Interviewer: The target is transcription initiation factor IIB from Nitrososphaerota, possibly a single domain of it. Its sequence is: MNIKKGDLAACYRLLVKELDLKIPVVDSVQNVARIASKIGLSEKTKRHAIDILRRAEETKISAGKNPMALAATALYISCVIMGEGHTQRDFAEAANITEVTIRNRYKGLFALIKD

The binder is a nanobody that starts as: QVQLVESGGGSVQAGGSLRLSCAASGYTVSDYLHGWFRQAPGKEREGVAALLGSDGSTYYADSVKGRFTVSLDNAKNTVYLQMNSLKPEDTALYYCAALNFEEDSESGKGTYNYWGQGTQVTVSA

In silico complex, binder last:
């Protein structure tokens, strides 16, 4: 069986694509899960927060910022929108950050909510 | 003192429109996050729409996206929910709510600091 040069290049491009596509999603899910393990949150709220974090990665707004602080803020915003009754303090304590950090991040992340 | 007063509820046939108003006093609407919530009998309260007063960013629940529009009139200190193409499943008691992110988060159990009394929307088939 002869393998053409173009076939090898196509396999290489597929591997790079698979590796690149998985890393940001896994990190976002892990950070959300760590915070949510300390707070009772609906799956709807958790999924909405992950979507915010994906958009933050896509637009590079997350660059250079503490991932746990971003996750806590995205969860707080999602919780407020869904009306699930948790405070900034709840998320700050769960993520080991300050309420000030959440207040500094919320406008930027809220703006990523489309539609 | 802060007060939120909803108005504009009523009965309408499916496909119709209503506009809810949330008149705010005791604060400036541009400083707050505004939420619209609804609760049908025997169901949990759900978030319908939200508007961040400082930059106009909005959120809509999937069930109302494309049909409902939240807006703000600074001159009247009022937040609106325009509801178009209404369906029977939109029947509920609708509440407006407001939150200032800079206020002390220790003041209550809920996420929003202030709530209106609610206005009924009934959509008949």
């Amino acid at each position: 069986m002869n393998i053409k040069k173009g076939d090898l290049a196509a396999c290489y491009r597929l591997l790079v694509k698979e590796l690149d596509l998985k890393i940001p999603v896994v990190d976002s899910v892990q950070n959300v899960a760590r915070i949510a393990s300390k707070i009772g949150l609906s799956e709807k709220t958790k999924r909405h927060a992950i979507d915010i974090l994906r958009r933050a990665e896509e637009t590079k707004i997350s660059a250079g910022k503490n991932p746990m602080a971003l996750a806590a803020t995205a969860l707080y915003i999602s919780c407020v929108i869904m009306g699930e009754g948790h405070t900034q303090r709840d998320f700050a304590e769960a993520a080991n950050i300050t309420e000030v950090t959440i207040r500094n991040r919320y406008k930027g992340l809220f703006a990523l909510i489309k539609d | 003192q802060v007060q939120l007063v909803e108005s504009g509820g009523g009965s309408v046939q499916a496909g119709g429109s209503l506009r809810l108003s949330c008149a705010a006093s005791g604060y400036t609407v541009s400083d707050y996050l505004h939420g619209w919530f609804r609760q049908a009998p025997g169901k949990e309260r759900e978030g319908v729409a939200a508007l961040l007063g400082s930059d106009g960013s909005t959120y809509y629940a999937d069930s109302v996206k494309g049909r409902f529009t939240v807006s703000l009139d600074n001159a009247k200190n009022t937040v609106y929910l325009q509801m178009n193409s209404l369906k029977p499943e939109d029947t509920a008691l609708y509440y407006c709510a407001a939150l200032n992110f800079e206020e002390d988060s220790e003041s209550g159990k809920g996420t929003y600091n202030y709530w209106g009394q609610g206005t009924q929307v009934t959509v008949s088939a």

Where does it sit?

Designer: On a surface of helices and adjoining loops, which it meets with all three CDRs and some framework. Residues are numbered sequentially along each chain, not by an antibody scheme. All structures and outcomes here are predicted rather than measured, and real binding may differ.

Interviewer: What happens with Y59K?

Designer: The binder's Tyr59, in CDR2, rests against the target's His48, Ile81 and Ile113. The mutation is predicted to impair binding severely. No reliable complex emerges, probably because a charged amine suits the two isoleucines poorly. The starting design remains the incumbent, the best so far, on which each mutant is built.

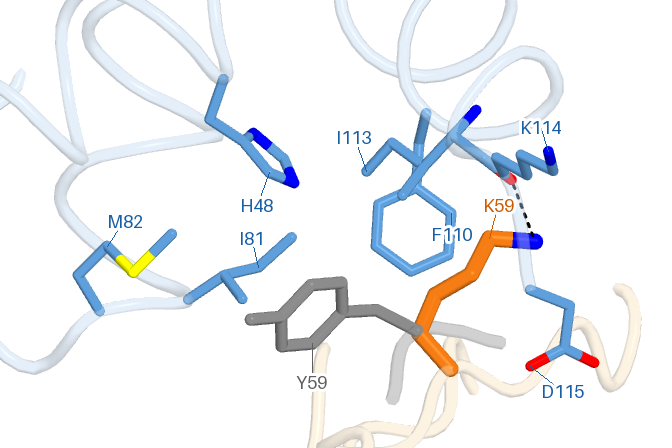
Y59K, with the old side chain gray, the new one orange, and target residues including His48, Ile81 and Ile113 blue. Each close-up shows one of several predicted models, with close polar atoms joined by dashes; the text counts only contacts that most of the models share.

Interviewer: And S57A+S105P?

Designer: Ser57 in CDR2 contacts the target's Phe110, while Ser105 in CDR3 only brushes the target's Thr87, Gln88, Arg89 and Glu99. The pair ranks lower. Its placement is uncertain, and either a trimmed contact or a stiffened loop could be responsible.

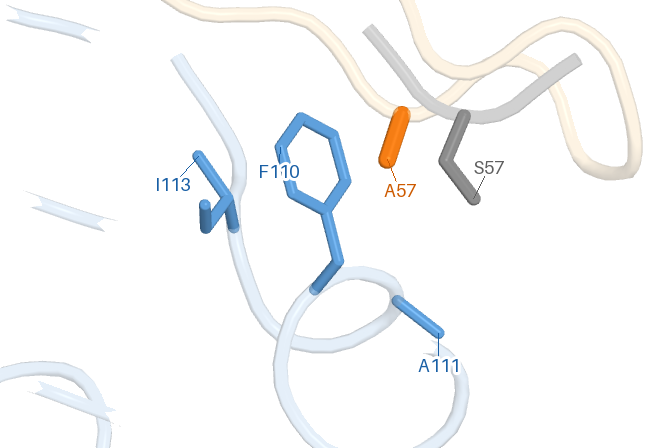
S57A beside the target's Phe110, Ala111 and Ile113.

Interviewer: What about L33M+T111P?

Designer: Leu33 in CDR1 touches the target's Phe110, and Thr111 in CDR3 lies against the target's Val80, Gly85 and His86. This mutant is predicted to improve binding and becomes the incumbent. Met33 keeps the Phe110 contact, Pro111 settles on the target's Tyr76 and Val80, and the binder's Tyr112 gains a hydrogen bond to the Val80 backbone. A rigid, nonpolar proline may suit that patch, though the two mutations share the credit.

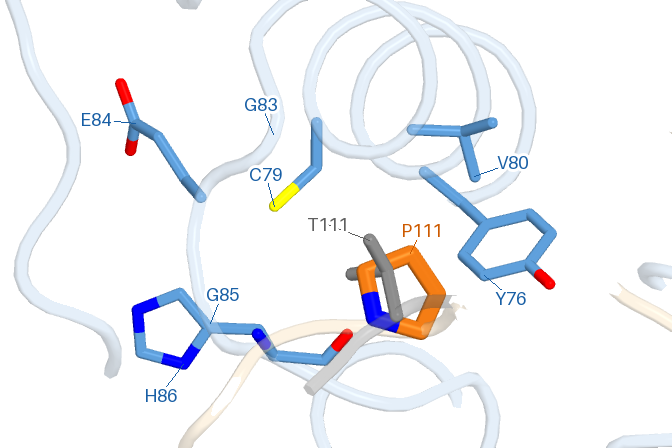
T111P with the target's Tyr76, Val80, Gly85 and His86.

Interviewer: How does L52I+P111L fare?

Designer: Leu52 in CDR2 sits against the target's Tyr106 and Phe110, and the binder's Pro111 against the target's Tyr76 and Val80. The calculation strongly disfavors the pair, giving no dependable binding mode. Both positions stay hydrophobic, so shape or backbone geometry probably matters at one or both.

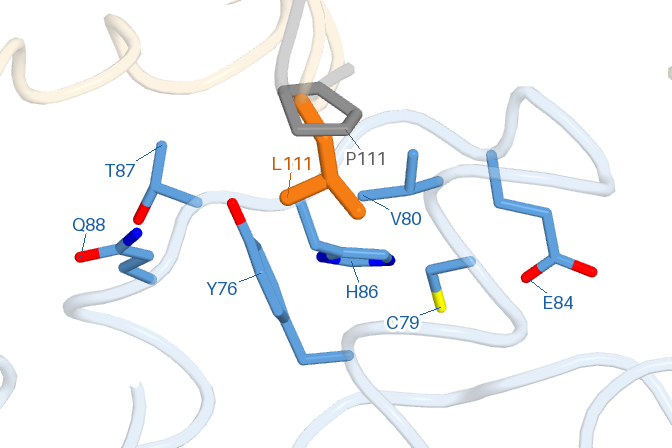
P111L near the target's Tyr76, Cys79 and Val80.

Interviewer: What does A50D+G110Q do?

Designer: Ala50 in CDR2 has no consistent target contact, and Gly110 in CDR3 skims the target's loop from Glu84 to His86. Together the mutations are predicted to be deleterious. Asp50 meets the target's Ile81, and Gln110 grazes the target's Gly85. Despite some new contacts elsewhere, the binder's Tyr112 loses its hydrogen bond and its Phe101 leaves the target's Arg103. A carboxylate beside isoleucine may be costly, as may losing glycine's flexibility.

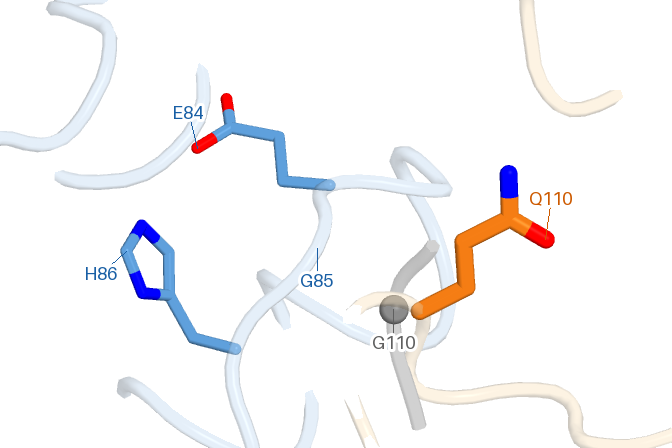
G110Q alongside the target's Glu84, Gly85 and His86.

Interviewer: And Y112L?

Designer: Tyr112 in CDR3 lies against the target's Val80 and hydrogen-bonds to its backbone. Leucine ranks far lower, with no trustworthy placement. It offers neither an aromatic ring nor a side-chain donor, which suggests that hydrophobicity alone is insufficient here.

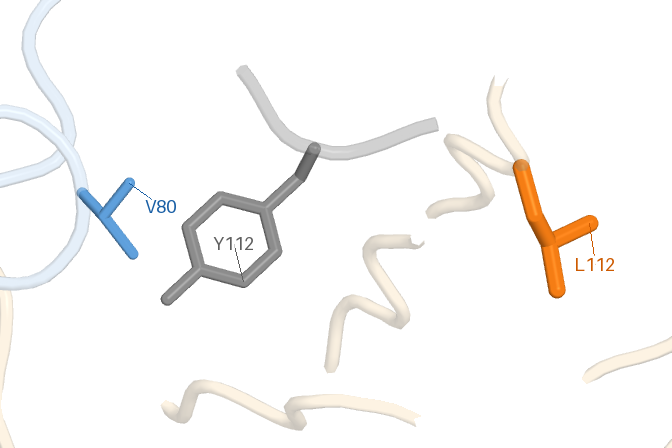
Y112L laid onto the earlier design's pose, beside the target's Val80.

Interviewer: What comes of G108P?

Designer: Gly108 in CDR3 makes only glancing contact with the target's Gly85. Proline is disfavored by the calculation. It finds no steady partner, and the binder's Phe101 loses contact with the target's Arg103. The binder's Asp104 does move away from the like-charged target Glu99, but proline may bend the loop unhelpfully overall.

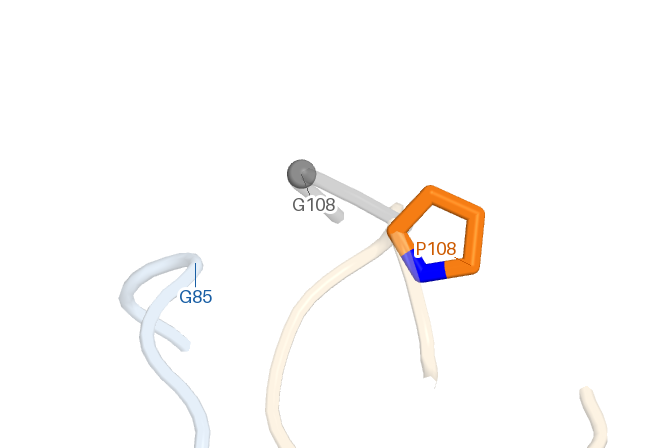
G108P next to the target's Gly85.

Interviewer: How about Y112F?

Designer: This removes the hydroxyl from the binder's Tyr112, which both touches the target's Val80 and bonds to its backbone. The mutation is predicted to impair binding. Phenylalanine keeps the packing but lacks the hydrogen bond. Since the penalty is smaller than with leucine, both ring and bond appear to contribute.

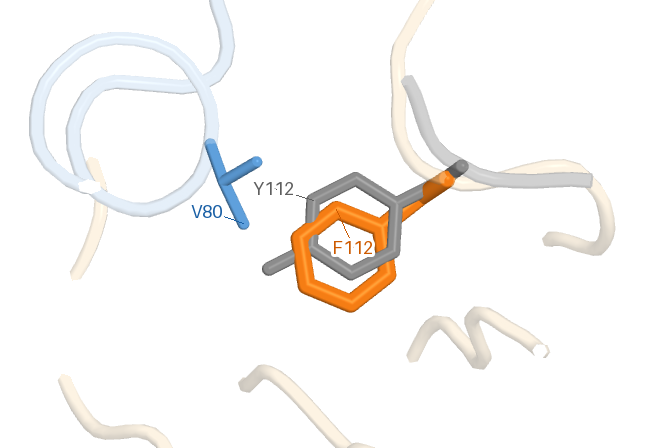
Y112F with the target's Val80.

Interviewer: What happens with T58D?

Designer: Thr58 in CDR2 forms a backbone-to-backbone hydrogen bond with the target's Asp115. The mutant ranks lower. That bond survives, but the one from the binder's Tyr112 to the target's Val80 disappears. Repulsion between the two aspartates is plausible, though it does not readily explain that separate loss.

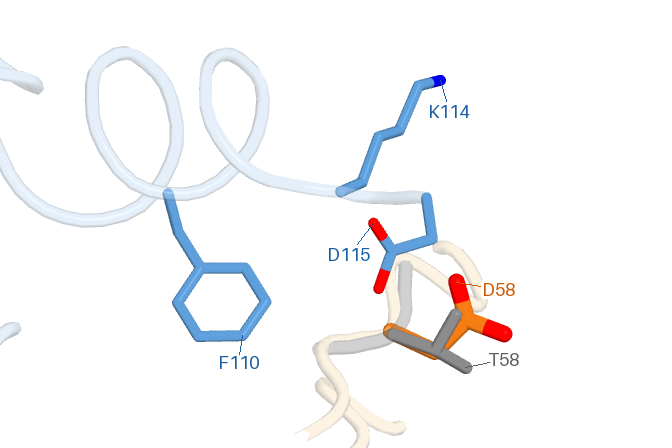
T58D near the target's Phe110, Lys114 and Asp115.

Interviewer: And S54W?

Designer: Ser54 in CDR2 just reaches the target's Lys107. Tryptophan is predicted to be highly deleterious. The complex is no longer well defined, perhaps because so large a ring cannot fit beside the lysine.

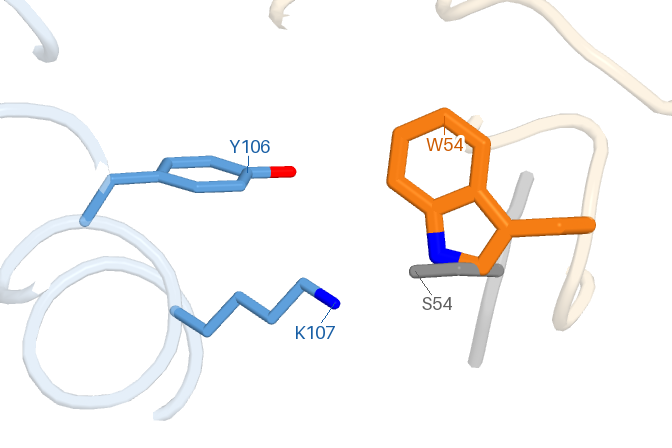
S54W beside the target's Tyr106 and Lys107.

Interviewer: Where does P111Q land?

Designer: The binder's Pro111 covers the target's Tyr76 and Val80. Glutamine ranks lower. It contacts the target's Gly85 instead, and the binder's Tyr112 loses its hydrogen bond, although the binder's Asp104 picks up the target's Gln88. This single change suggests that proline both fills the nonpolar patch and positions its neighbor.

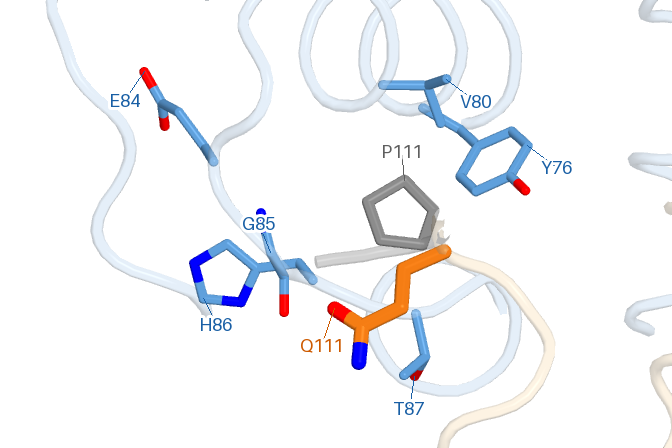
P111Q among the target's Tyr76, Val80 and Gly85.

Interviewer: What about Y59I?

Designer: In the incumbent, the binder's Tyr59 touches the target's Ile81, Phe110 and Ile113. The mutation is predicted to be neutral and is not carried forward. Isoleucine reaches the same residues, so this position seems to need hydrophobic bulk more than an aromatic ring.

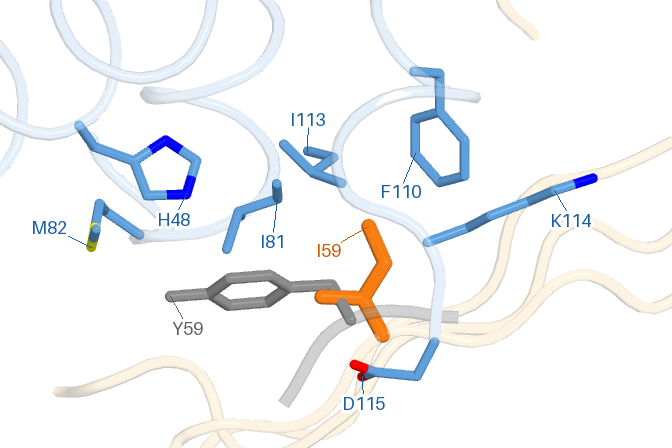
Y59I with the target's Ile81, Phe110 and Ile113.

Interviewer: And S54H+Y59P?

Designer: The binder's Ser54 grazes the target's Lys107, while its Tyr59 covers that same hydrophobic cluster. The calculation heavily disfavors this combination and yields no convincing arrangement. Proline may distort the strand and leave the cluster uncovered, but histidine's part cannot be separated out.

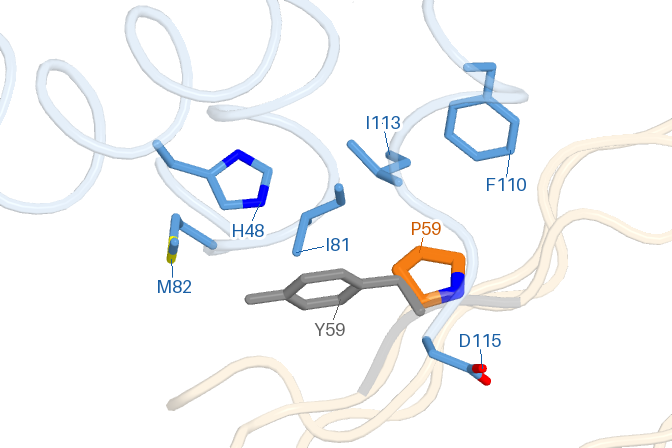
Y59P near the target's His48, Ile81, Phe110 and Ile113.

Interviewer: How does Y112N do?

Designer: It replaces the binder's tyrosine that leans on the target's Val80 and bonds to its backbone. Binding is predicted to be sharply impaired, and the position of the nanobody becomes uncertain. Asparagine can donate a hydrogen bond, but is probably too short and polar to stand in for the ring.

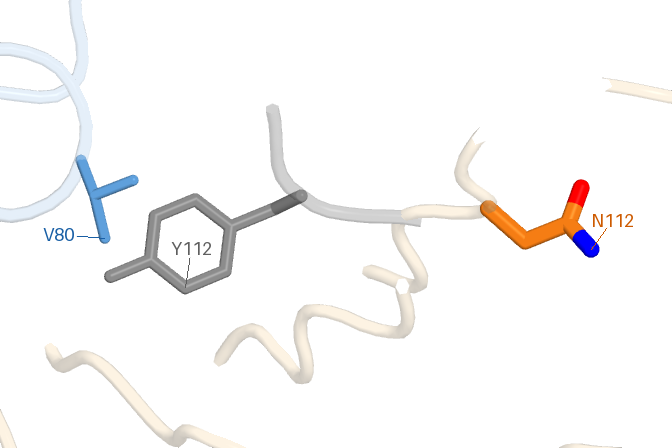
Y112N laid onto the earlier design's pose, with the target's Val80.

Interviewer: What does S54D do?

Designer: The binder's Ser54 has only its faint contact with the target's Lys107. Aspartate is favored by the calculation and joins L33M+T111P in the incumbent. Asp54 forms a salt bridge with Lys107, and so does the binder's Asp55, although the binder's Met33 slips off the target's Phe110. A small acidic group probably complements the lysine where tryptophan would crowd it.

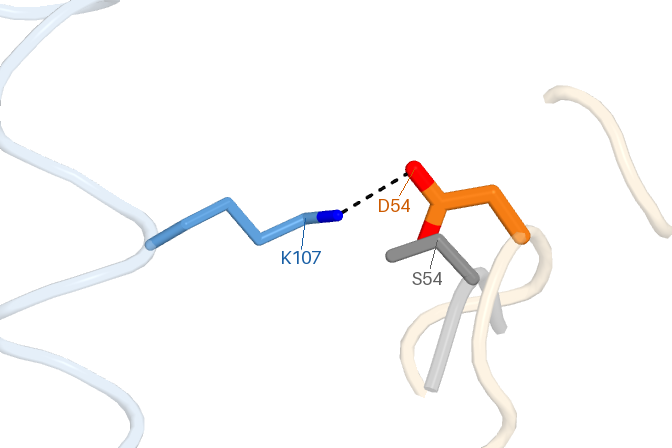
S54D beside the target's Lys107.

Interviewer: And M33P+G108R?

Designer: The binder's Met33 now rests on the target's Val80, and its Gly108 lightly touches the target's Gly85. This mutant ranks far lower, without a reliable pose. Proline could disturb CDR1, or arginine could strain CDR3, but the contacts cannot say which.

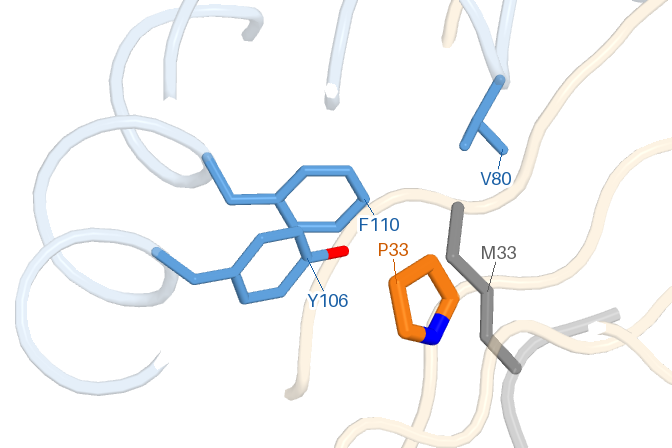
M33P with the target's Val80, Tyr106 and Phe110.

Interviewer: What about Y112W?

Designer: The binder's Tyr112 still has its packing and hydrogen bond with the target's Val80. Tryptophan is predicted to be beneficial and is carried forward. It keeps both interactions, the binder's Met33 regains the target's Phe110, and the binder's Gly110 forms backbone hydrogen bonds with the target's Gly85 and His86. Like tyrosine, tryptophan combines a ring with a donor, and its larger ring may seat CDR3 better.

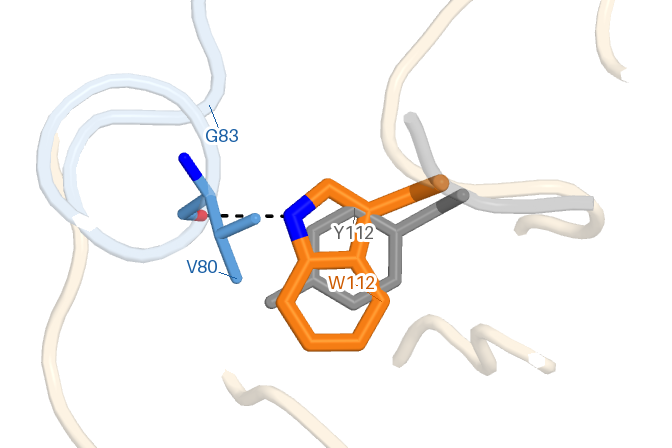
Y112W near the target's Val80 and Gly83.

Interviewer: How does Y59G+F101P fare?

Designer: The binder's Tyr59 covers the target's Ile81, Phe110 and Ile113. Phe101 in CDR3 contacts the target's Tyr76, Arg103 and Tyr106, and its backbone bonds to the target's Gln88. The pair is strongly disfavored by the calculation, and no credible complex remains. Losing both rings probably strips away much of the packing, though neither mutation can be blamed alone.

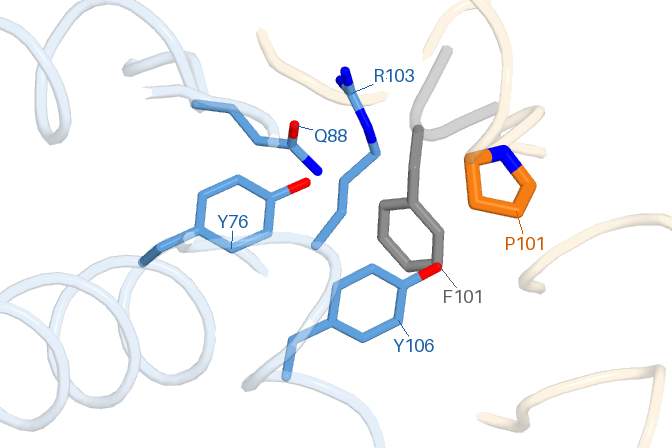
F101P among the target's Tyr76, Gln88, Arg103 and Tyr106.

Interviewer: Which design ranks highest overall?

Designer: The one carrying L33M+S54D+T111P+Y112W. It ranks far higher than the start, and its interface is predicted with confidence. Its sequence is: QVQLVESGGGSVQAGGSLRLSCAASGYTVSDYMHGWFRQAPGKEREGVAALLGDDGSTYYADSVKGRFTVSLDNAKNTVYLQMNSLKPEDTALYYCAALNFEEDSESGKGPWNYWGQGTQVTVSA

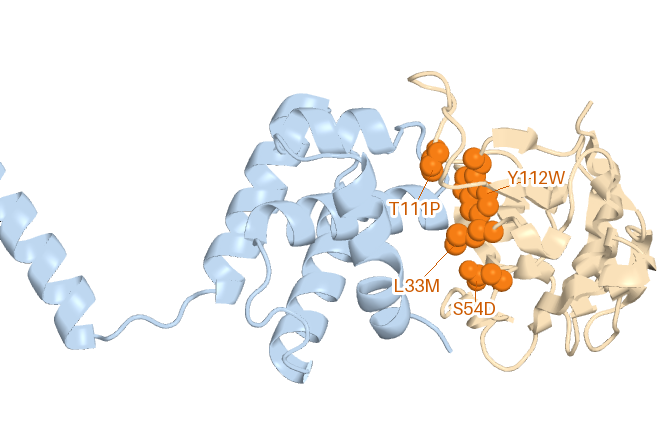
The whole final complex, with the target pale blue, the binder pale orange, and side chains that differ from the start as orange spheres.

Interviewer: So what does this target want from a binder?

Designer: The predictions favor a hydrophobic center. The target's Tyr76 and Val80 are covered by the binder's Met33, Leu99, Phe101, Pro111 and Trp112. Position 111 does best with proline, and 112 with an aromatic ring that can also donate a hydrogen bond. The target's Ile81, Phe110 and Ile113 call for a sizeable nonpolar side chain at binder position 59, either tyrosine or isoleucine, with the binder's Leu52 and Ser57 also against Phe110.

Around that center, they favor complementary charges, most clearly the binder's Asp54 and Asp55 facing the target's Lys107. The final model also pairs the binder's Glu102, Asp104 and Lys65 with the target's Arg103, Arg89 and Asp115, respectively, though no mutant tests those binder positions. Backbone bonds tie the binder's Gly108 and Gly110 to the target's loop around Gly85, and its Thr58 to the target's Asp115.

On the binder, the predictions argue against lysine at 59, aspartate at 58, tryptophan at 54, proline at 108, glutamine at 111, and a side chain at 112 that lacks either the ring or the donor.